# An antibody Fv against a bacterial mRNA interferase

The target, a bacterial mRNA interferase: MPLEISKFSIFIADLGETLGTEPGKIRPVVVIQTDLLNDAHPSTIVCPLTTNILPKGQPIRVRVSPSRSSGLRQDSEVMVDQIRTIDNRRFLRRIGRLTRGQKERLARAVHLLVCE

The starting Fv, numbered sequentially along each chain: VH: EVQLQQSGPELVQPGASVKISCKTSGYTFTSNLMHWVKQSHGKSLEWIGGINIYTGEASYKQSFKDKATLTVDKSSSTAYMELNSLTSEDSAVYYCATPGFNYWGQGTLVTVSA VL: DILLTQSPAILSVSPGERVSFSCRASQSVDQRLHWFQQRINGSPRLLIEYASFLLSGIPSRFSGSGSGTDFTLTINSVESEDIADYYCQQSKSKSPTFGSGTKLEIK

In silico complex, binder last:
């Protein structure tokens, strides 16, 4: 089966070596790229997830709890300030997707960080 | 549902050849690689090689390069492994498996009688 | 080839106990280490990919950890259905290799 890359899906991806403050290694990422590009474009815009949970109220973080829908087994946060494009070959496996509320919070966080 | 159905057990004489089949169902060619793995009795798993089911291109572990030949019939979604010049050291269960080893065939027992 | 050494060869525990399986690689495989279960007369079954990511349908009592050369598979409360051989496998190199295995027995 080809990987179906869709907005707000969560994948395990190989981000390569860690460089300074840039997260690397194999970790979950969430797709934030528009589905208008996802079948044709060879790269995809994502935000990595981390289990290093920051204090509440951080506008650059979106909490994602363990669940069947997310596919996560530990509490995690989407690192919106670590937004990046990765080559589609870096995706390893789809594990889930965000809930409606998480999608809304993530969209607002991306808008705040990038568009305002 | 992905299924890998292997051919049945083989009892063969030393020096003979055997051809094992692995028929796939529920599996699309967009996941193109089929692995072959040997497991001798009481021993661990040993990768033999893999074949791209779409292109027919095969690669082998060096120790199996002269022992195994991997082929594919795309029209029947069937991969094959032929083992030549059999000896008692080739007696084992042989598995086919999908990329990432997510799905495995049921195994084919090959017994080389001395 | 990257050699994977599993220890111990046999683990014998009581139901409900916590058990850990060790896998050590001869060189770093980063996170590209995977765990399999093989019950008697069965085919291998993938449990964990990339050191710590459980496959769908695998009970939550299974977990994996590690990176580089040292890896651990843990069952936090062993059940009778867990009687099996357990193998690690690396995908860092083009030629995958498997560990020697650890047999889990229930007392």

All structures, and all calls on whether binding rose, fell or held, were computed rather than measured.

## Light CDR-L2 and heavy CDR-H3

With light Tyr50Phe/Leu54Gly, predicted binding went up, and this variant became the working design. Phe50 lay against the target's Ile26 and Leu92 just as the tyrosine had. Gly54 gave up the leucine's packing on target Arg73, while light Pro59 gained a backbone hydrogen bond to that arginine. Removing a side chain may have let the backbone approach.

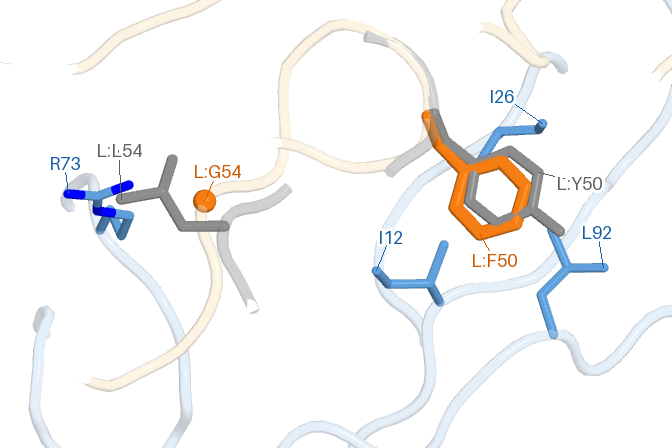
Light Tyr50Phe/Leu54Gly by target Ile12, Ile26, Arg73 and Leu92, with old side chains gray, new ones orange and target residues blue. These views use one predicted model apiece and draw its polar contacts as dashes; the text follows the consensus of the predictions, so the two can differ.

Heavy Gly100His with light Ser56Trp improved the prediction, and both were kept. Neither old residue had touched the target consistently. His100 now packed against target Arg93, and Trp56 spread across the target loop at Pro66, Ser67, Arg68 and Gly71. The pose shifted, bringing light Phe53 onto target Ile95 and breaking light Gln31's hydrogen bond to the target's Ile26 backbone. Either larger side chain could have helped by filling unused space.

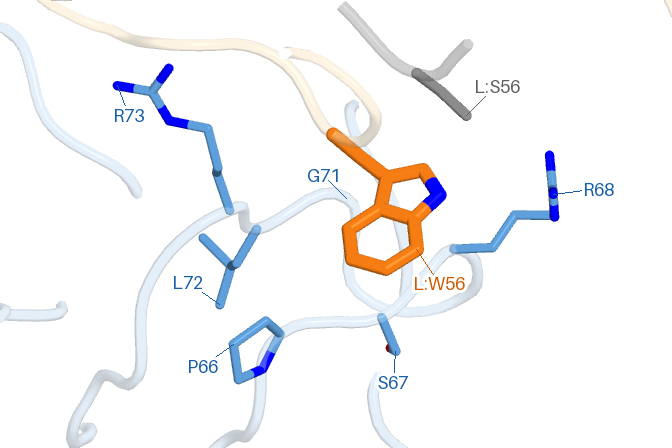
Light Ser56Trp by target Pro66, Ser67, Arg68 and Gly71.

Light Phe50Tyr/Trp56Ser fell far behind the working design in predicted binding. Both rings at position 50 covered target Ile12, Ile26 and Leu92, and light Gln31 regained its hydrogen bond. Ser56 bonded to the target's Ser67 backbone and touched Gly71, but left Pro66 and Arg68 uncovered, the likelier source of the loss.

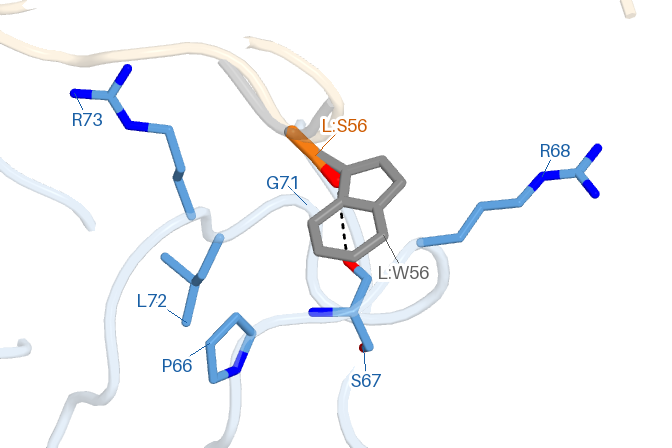
Light Trp56Ser by target Pro66, Ser67, Arg68 and Gly71.

Light Gly54Phe/Leu55Ile sent predicted binding sharply down. Phe54 packed on target Arg73 and Gln74, while position 55 only grazed the target either way. Nearby, light Phe53 moved off target Ile95 toward Ile26 and Arg27, and light Trp56 lost target Gly71. The added bulk may have displaced its neighbors.

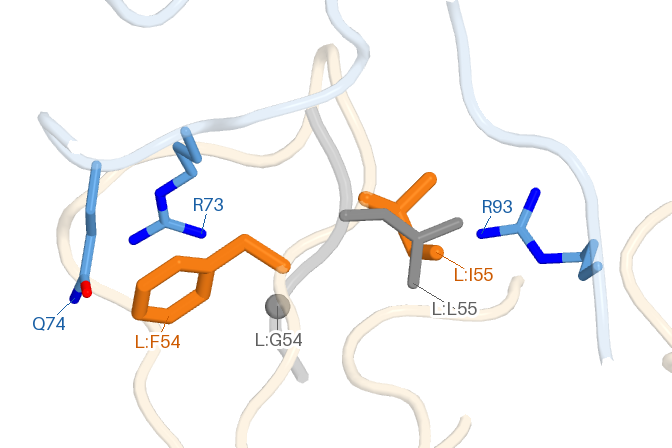
Light Gly54Phe/Leu55Ile by target Arg73, Gln74 and Arg93.

## Around target Ile12, Asp14 and Ile26

Light Arg32Tyr/Phe50Tyr was predicted to bind better and became the working design. Arg32 had formed a salt bridge with target Asp14. Tyr32 hydrogen-bonded to that aspartate and also laid its ring on target Ile26 and Leu92, plausibly a better match for a charge beside a hydrophobic patch. Position 50 kept its partners, and light Gln31 recovered its bond to the target's Ile26 backbone.

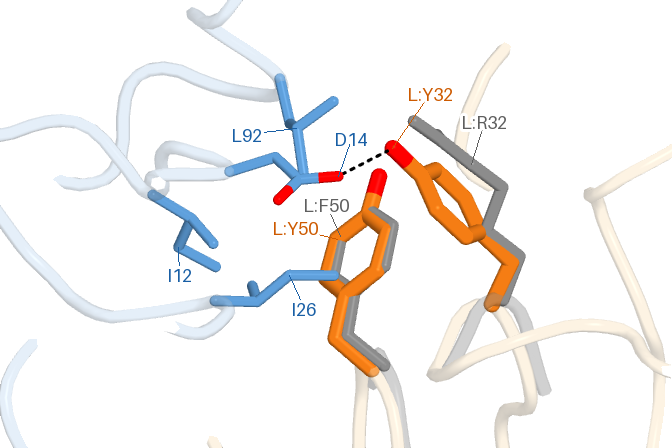
Light Arg32Tyr/Phe50Tyr by target Ile12, Asp14, Ile26 and Leu92.

Light Phe53Ile also beat the working design in the prediction and was carried forward. The phenylalanine had touched target Ile12, Pro28, Leu72 and Ile95, whereas isoleucine settled on Ile12 and Ile26. The smaller side chain seemed to let its neighbors seat better: light Gly54 gained a backbone hydrogen bond to target Arg73, light Leu55 reached target Ile95, and heavy Asn102 met target Arg93.

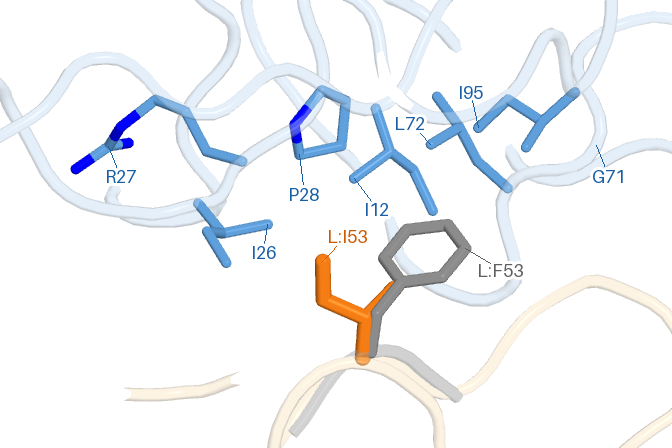
Light Phe53Ile by target Ile12, Ile26, Pro28, Leu72 and Ile95.

## The light-chain loops and the heavy-chain edge

With light Gln31Met/Trp56His, predicted binding went down. Methionine, lacking glutamine's amide, lost the hydrogen bond to the target's Ile26 backbone and lay on Lys25 instead. His56 kept most of the tryptophan's partners and added a bond to the target's Arg68 backbone, but no longer covered Pro66. Either loss could have mattered.

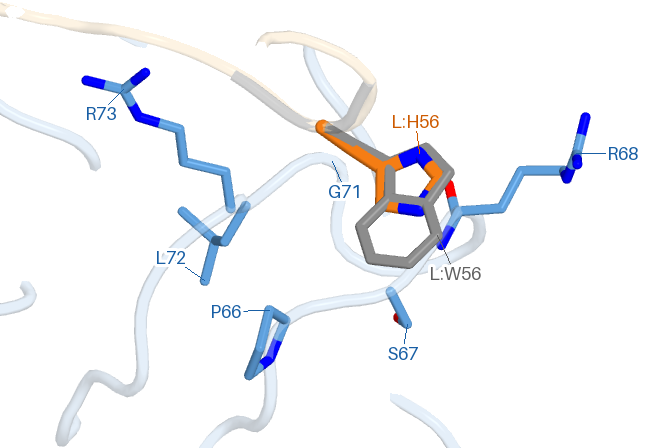
Light Trp56His by target Pro66, Ser67, Arg68 and Gly71.

Light Leu55Ala weakened predicted binding. Leucine had rested on target Ile95, while alanine merely brushed Arg73. The backbone bonds from light Gly54 to target Arg73 and from light Trp56 to target Gly71 disappeared, as did heavy Asn102's contact with target Arg93. A methyl group was perhaps too little hydrophobic bulk here.

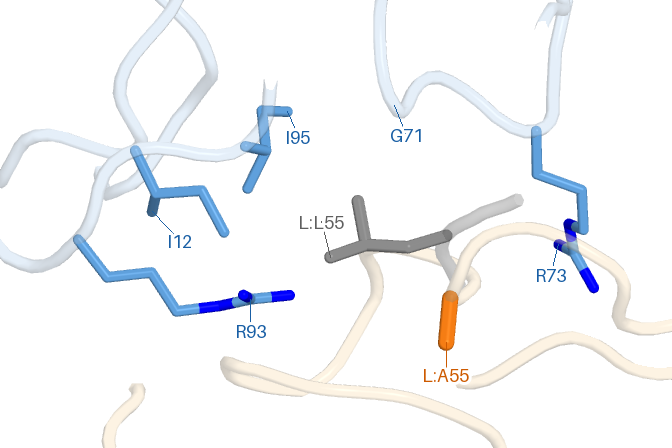
Light Leu55Ala by target Gly71, Arg73 and Ile95.

Heavy Thr30Ile with light Tyr50Lys came out far below the working design in the prediction. The complex could not be modelled with confidence, so the new contacts were unknown. Thr30 had only skimmed target Met1 and Pro2, whereas Tyr50 had covered target Ile12, Ile26 and Leu92. Putting a charge on that hydrophobic patch seemed the likelier problem.

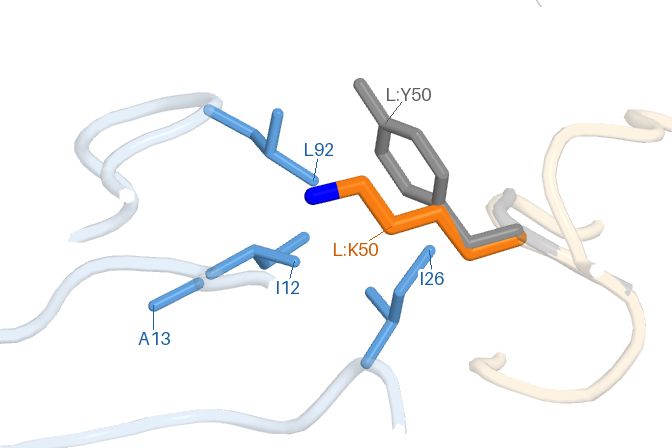
Light Tyr50Lys, laid onto the earlier design's pose, by target Ile12, Ala13, Ile26 and Leu92.

Heavy Tyr54Asn with light Gly54Ser lowered predicted binding. The heavy-chain asparagine lost the tyrosine's packing on target Met1. The light-chain serine touched and hydrogen-bonded to target Arg73, which glycine had bonded through its backbone. The lost ring, the added side chain or both could have been responsible.

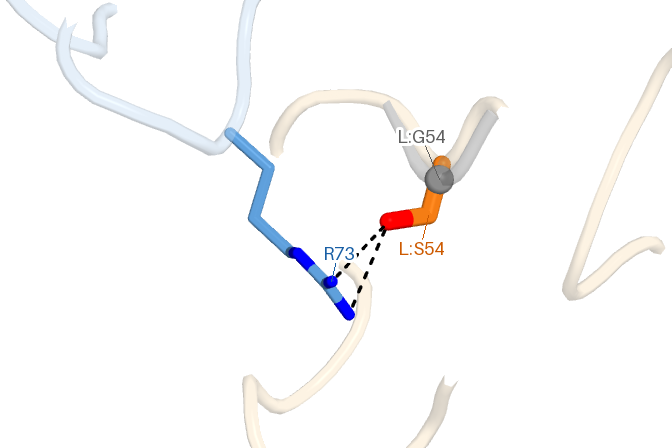
Light Gly54Ser by target Arg73.

Light Tyr32Leu/Trp56Gln was likewise predicted to be weaker. Leu32 could not hydrogen-bond to target Asp14, lost Leu92 and scarcely reached Ile26. Gln56 stayed on the target loop and picked up Leu72, but lost Pro66 and the backbone bond to Gly71. The contacts gained with light Ile53 by its neighbors also vanished, suggesting a looser fit overall.

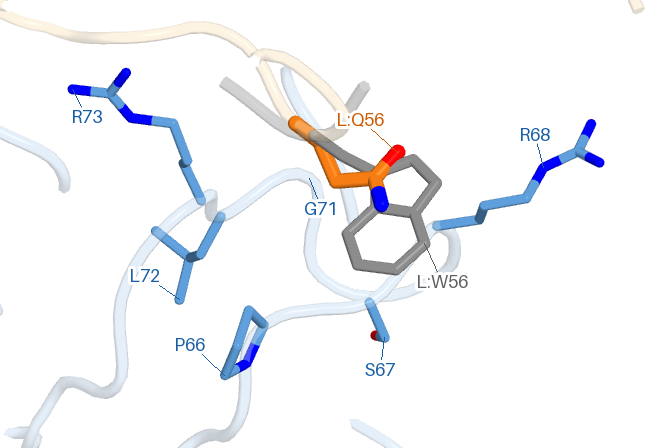
Light Trp56Gln by target Pro66, Ser67, Arg68, Gly71 and Leu72.

## Beside target Arg73

Light Gly54Glu left the working design far ahead in predicted binding. Glutamate formed a salt bridge and a backbone hydrogen bond with target Arg73, and packed on it and Gln74. Elsewhere, heavy Asn32 lost target Met1 and heavy Asn102 lost target Arg93. The charge pairing apparently could not repay the cost of fitting a side chain here.

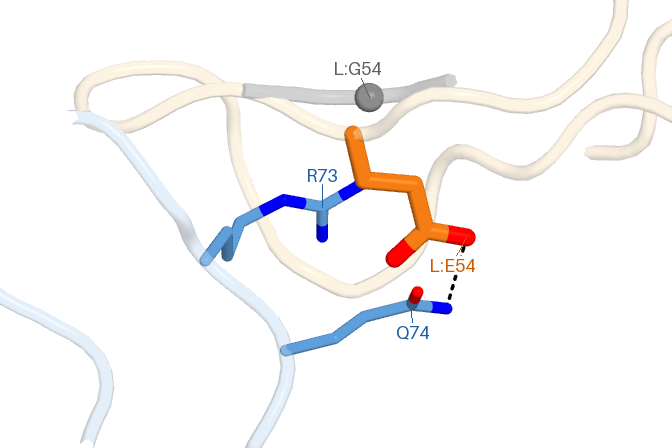
Light Gly54Glu by target Arg73 and Gln74.

Restoring the original residue with light Gly54Leu also cut predicted binding steeply. Leucine packed on target Arg73 in place of glycine's backbone bond, and light Leu55 and Trp56 engaged that arginine too. But heavy Asn32 and Tyr54 came off target Met1, and heavy Asn102 off Arg93. With both a charged and a hydrophobic residue faring poorly, glycine's small size or backbone freedom looked like the important feature.

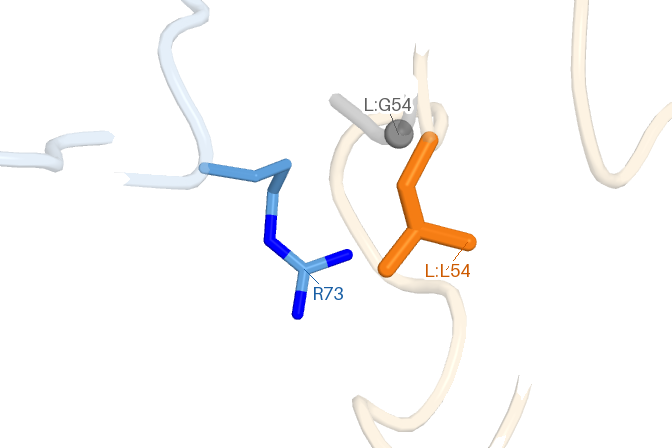
Light Gly54Leu by target Arg73.

## Across the light and heavy contacts

Light Tyr32Arg/Trp56Ser was much weaker in the prediction. Arg32 restored the salt bridge to target Asp14 and touched Ile26, but missed Leu92. Ser56 again bonded to the target's Ser67 backbone while abandoning Pro66 and Arg68, and light Gly54, light Leu55 and heavy Asn102 lost their contacts. Polar bonds seemed a poor trade for broad aromatic surfaces.

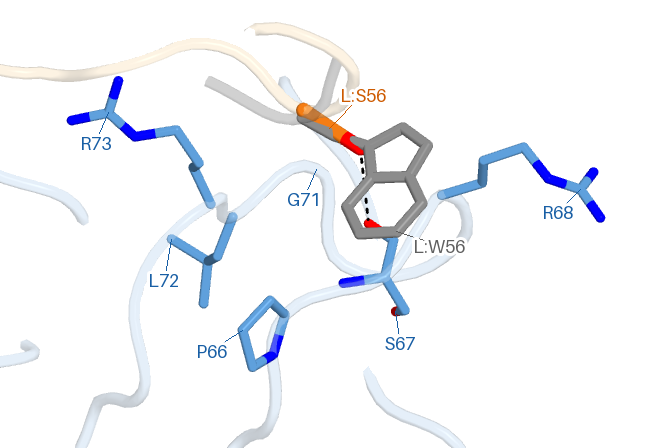
Light Trp56Ser by target Pro66, Ser67, Arg68 and Gly71.

Heavy Asn102Asp with light Gly54Tyr trailed the working design badly in predicted binding. Asp102 kept its packing on target Arg93 and added a salt bridge. Tyr54 replaced glycine's backbone bond with packing on target Arg73 and Gln74. Given the earlier substitutions at light 54, tyrosine was the main suspect, and the aspartate's own effect stayed unknown.

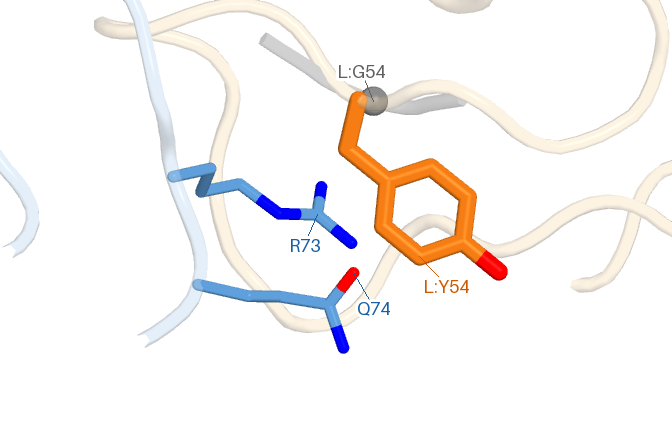
Light Gly54Tyr by target Arg73 and Gln74.

With heavy Tyr54Trp and light Leu55Ile, predicted binding stayed about level, and the working design was retained. Heavy Trp54 left target Met1 and only brushed Pro2. Light Ile55 left target Ile95, and the same neighboring contacts were lost as with alanine. The contacts did not explain why this variant held up.

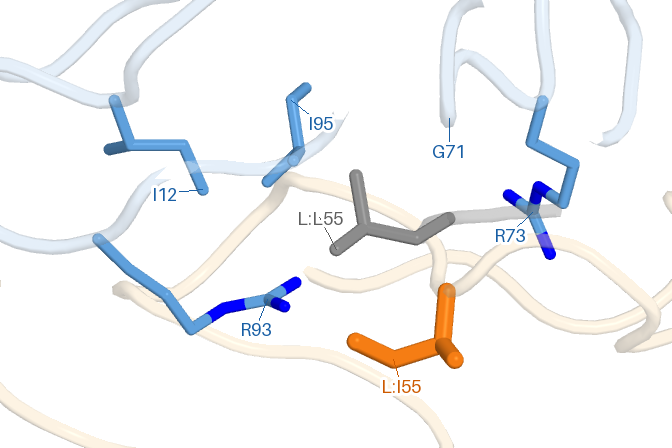
Light Leu55Ile by target Arg73, Arg93 and Ile95.

Light Gln31Glu/Tyr32Asn greatly weakened predicted binding. Glu31 kept the hydrogen bond to the target's Ile26 backbone but lost its packing there. Asn32 made no lasting contact, giving up target Asp14, Ile26 and Leu92, probably because it was too short. The new negative charge in Asp14's neighborhood may have added to the cost.

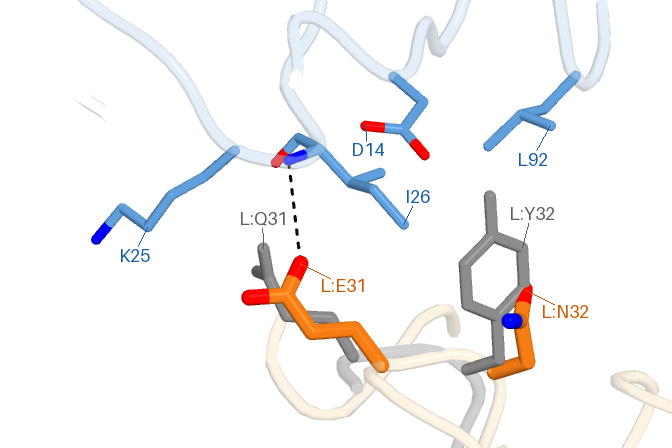
Light Gln31Glu/Tyr32Asn by target Asp14, Lys25, Ile26 and Leu92.

## The interface as a whole

The best design carried heavy Gly100His and light Arg32Tyr/Phe53Ile/Leu54Gly/Ser56Trp, with light 50 back at tyrosine. It was predicted to bind far better than the start, with a confidently modelled interface.

Its sequence: VH: EVQLQQSGPELVQPGASVKISCKTSGYTFTSNLMHWVKQSHGKSLEWIGGINIYTGEASYKQSFKDKATLTVDKSSSTAYMELNSLTSEDSAVYYCATPHFNYWGQGTLVTVSA VL: DILLTQSPAILSVSPGERVSFSCRASQSVDQYLHWFQQRINGSPRLLIEYASIGLWGIPSRFSGSGSGTDFTLTINSVESEDIADYYCQQSKSKSPTFGSGTKLEIK

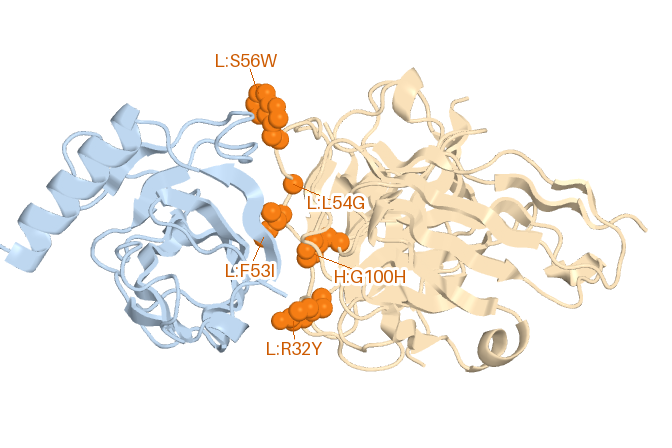
The final complex, with the target pale blue, the binder pale orange and side chains that differ from the start as orange spheres.

The predictions favored an interface carried mainly by the light chain. The target's Ile12, Ile26 and Leu92 patch suited an aromatic ring at light 50 and a compact isoleucine at light 53. At its edge, tyrosine at light 32 combined packing with a bond to target Asp14, while light Gln31 bonded to the target's Ile26 backbone. Beside target Arg73, the preference was for glycine at light 54, followed by a sizeable aliphatic residue at light 55 and tryptophan at light 56 to cover the target loop from Pro66 to Gly71. Light Glu49 paired with target Arg93, flanked by heavy His100 and Asn102, while heavy Asn32 and Tyr54 rested on target Met1.

The predictions argued most clearly against adding a side chain at light 54, even one that made a salt bridge, and against trimming light 55 to alanine. On the evidence of paired substitutions only, they also disfavored lysine at light 50, replacing the tyrosine at light 32, and shrinking the tryptophan at light 56.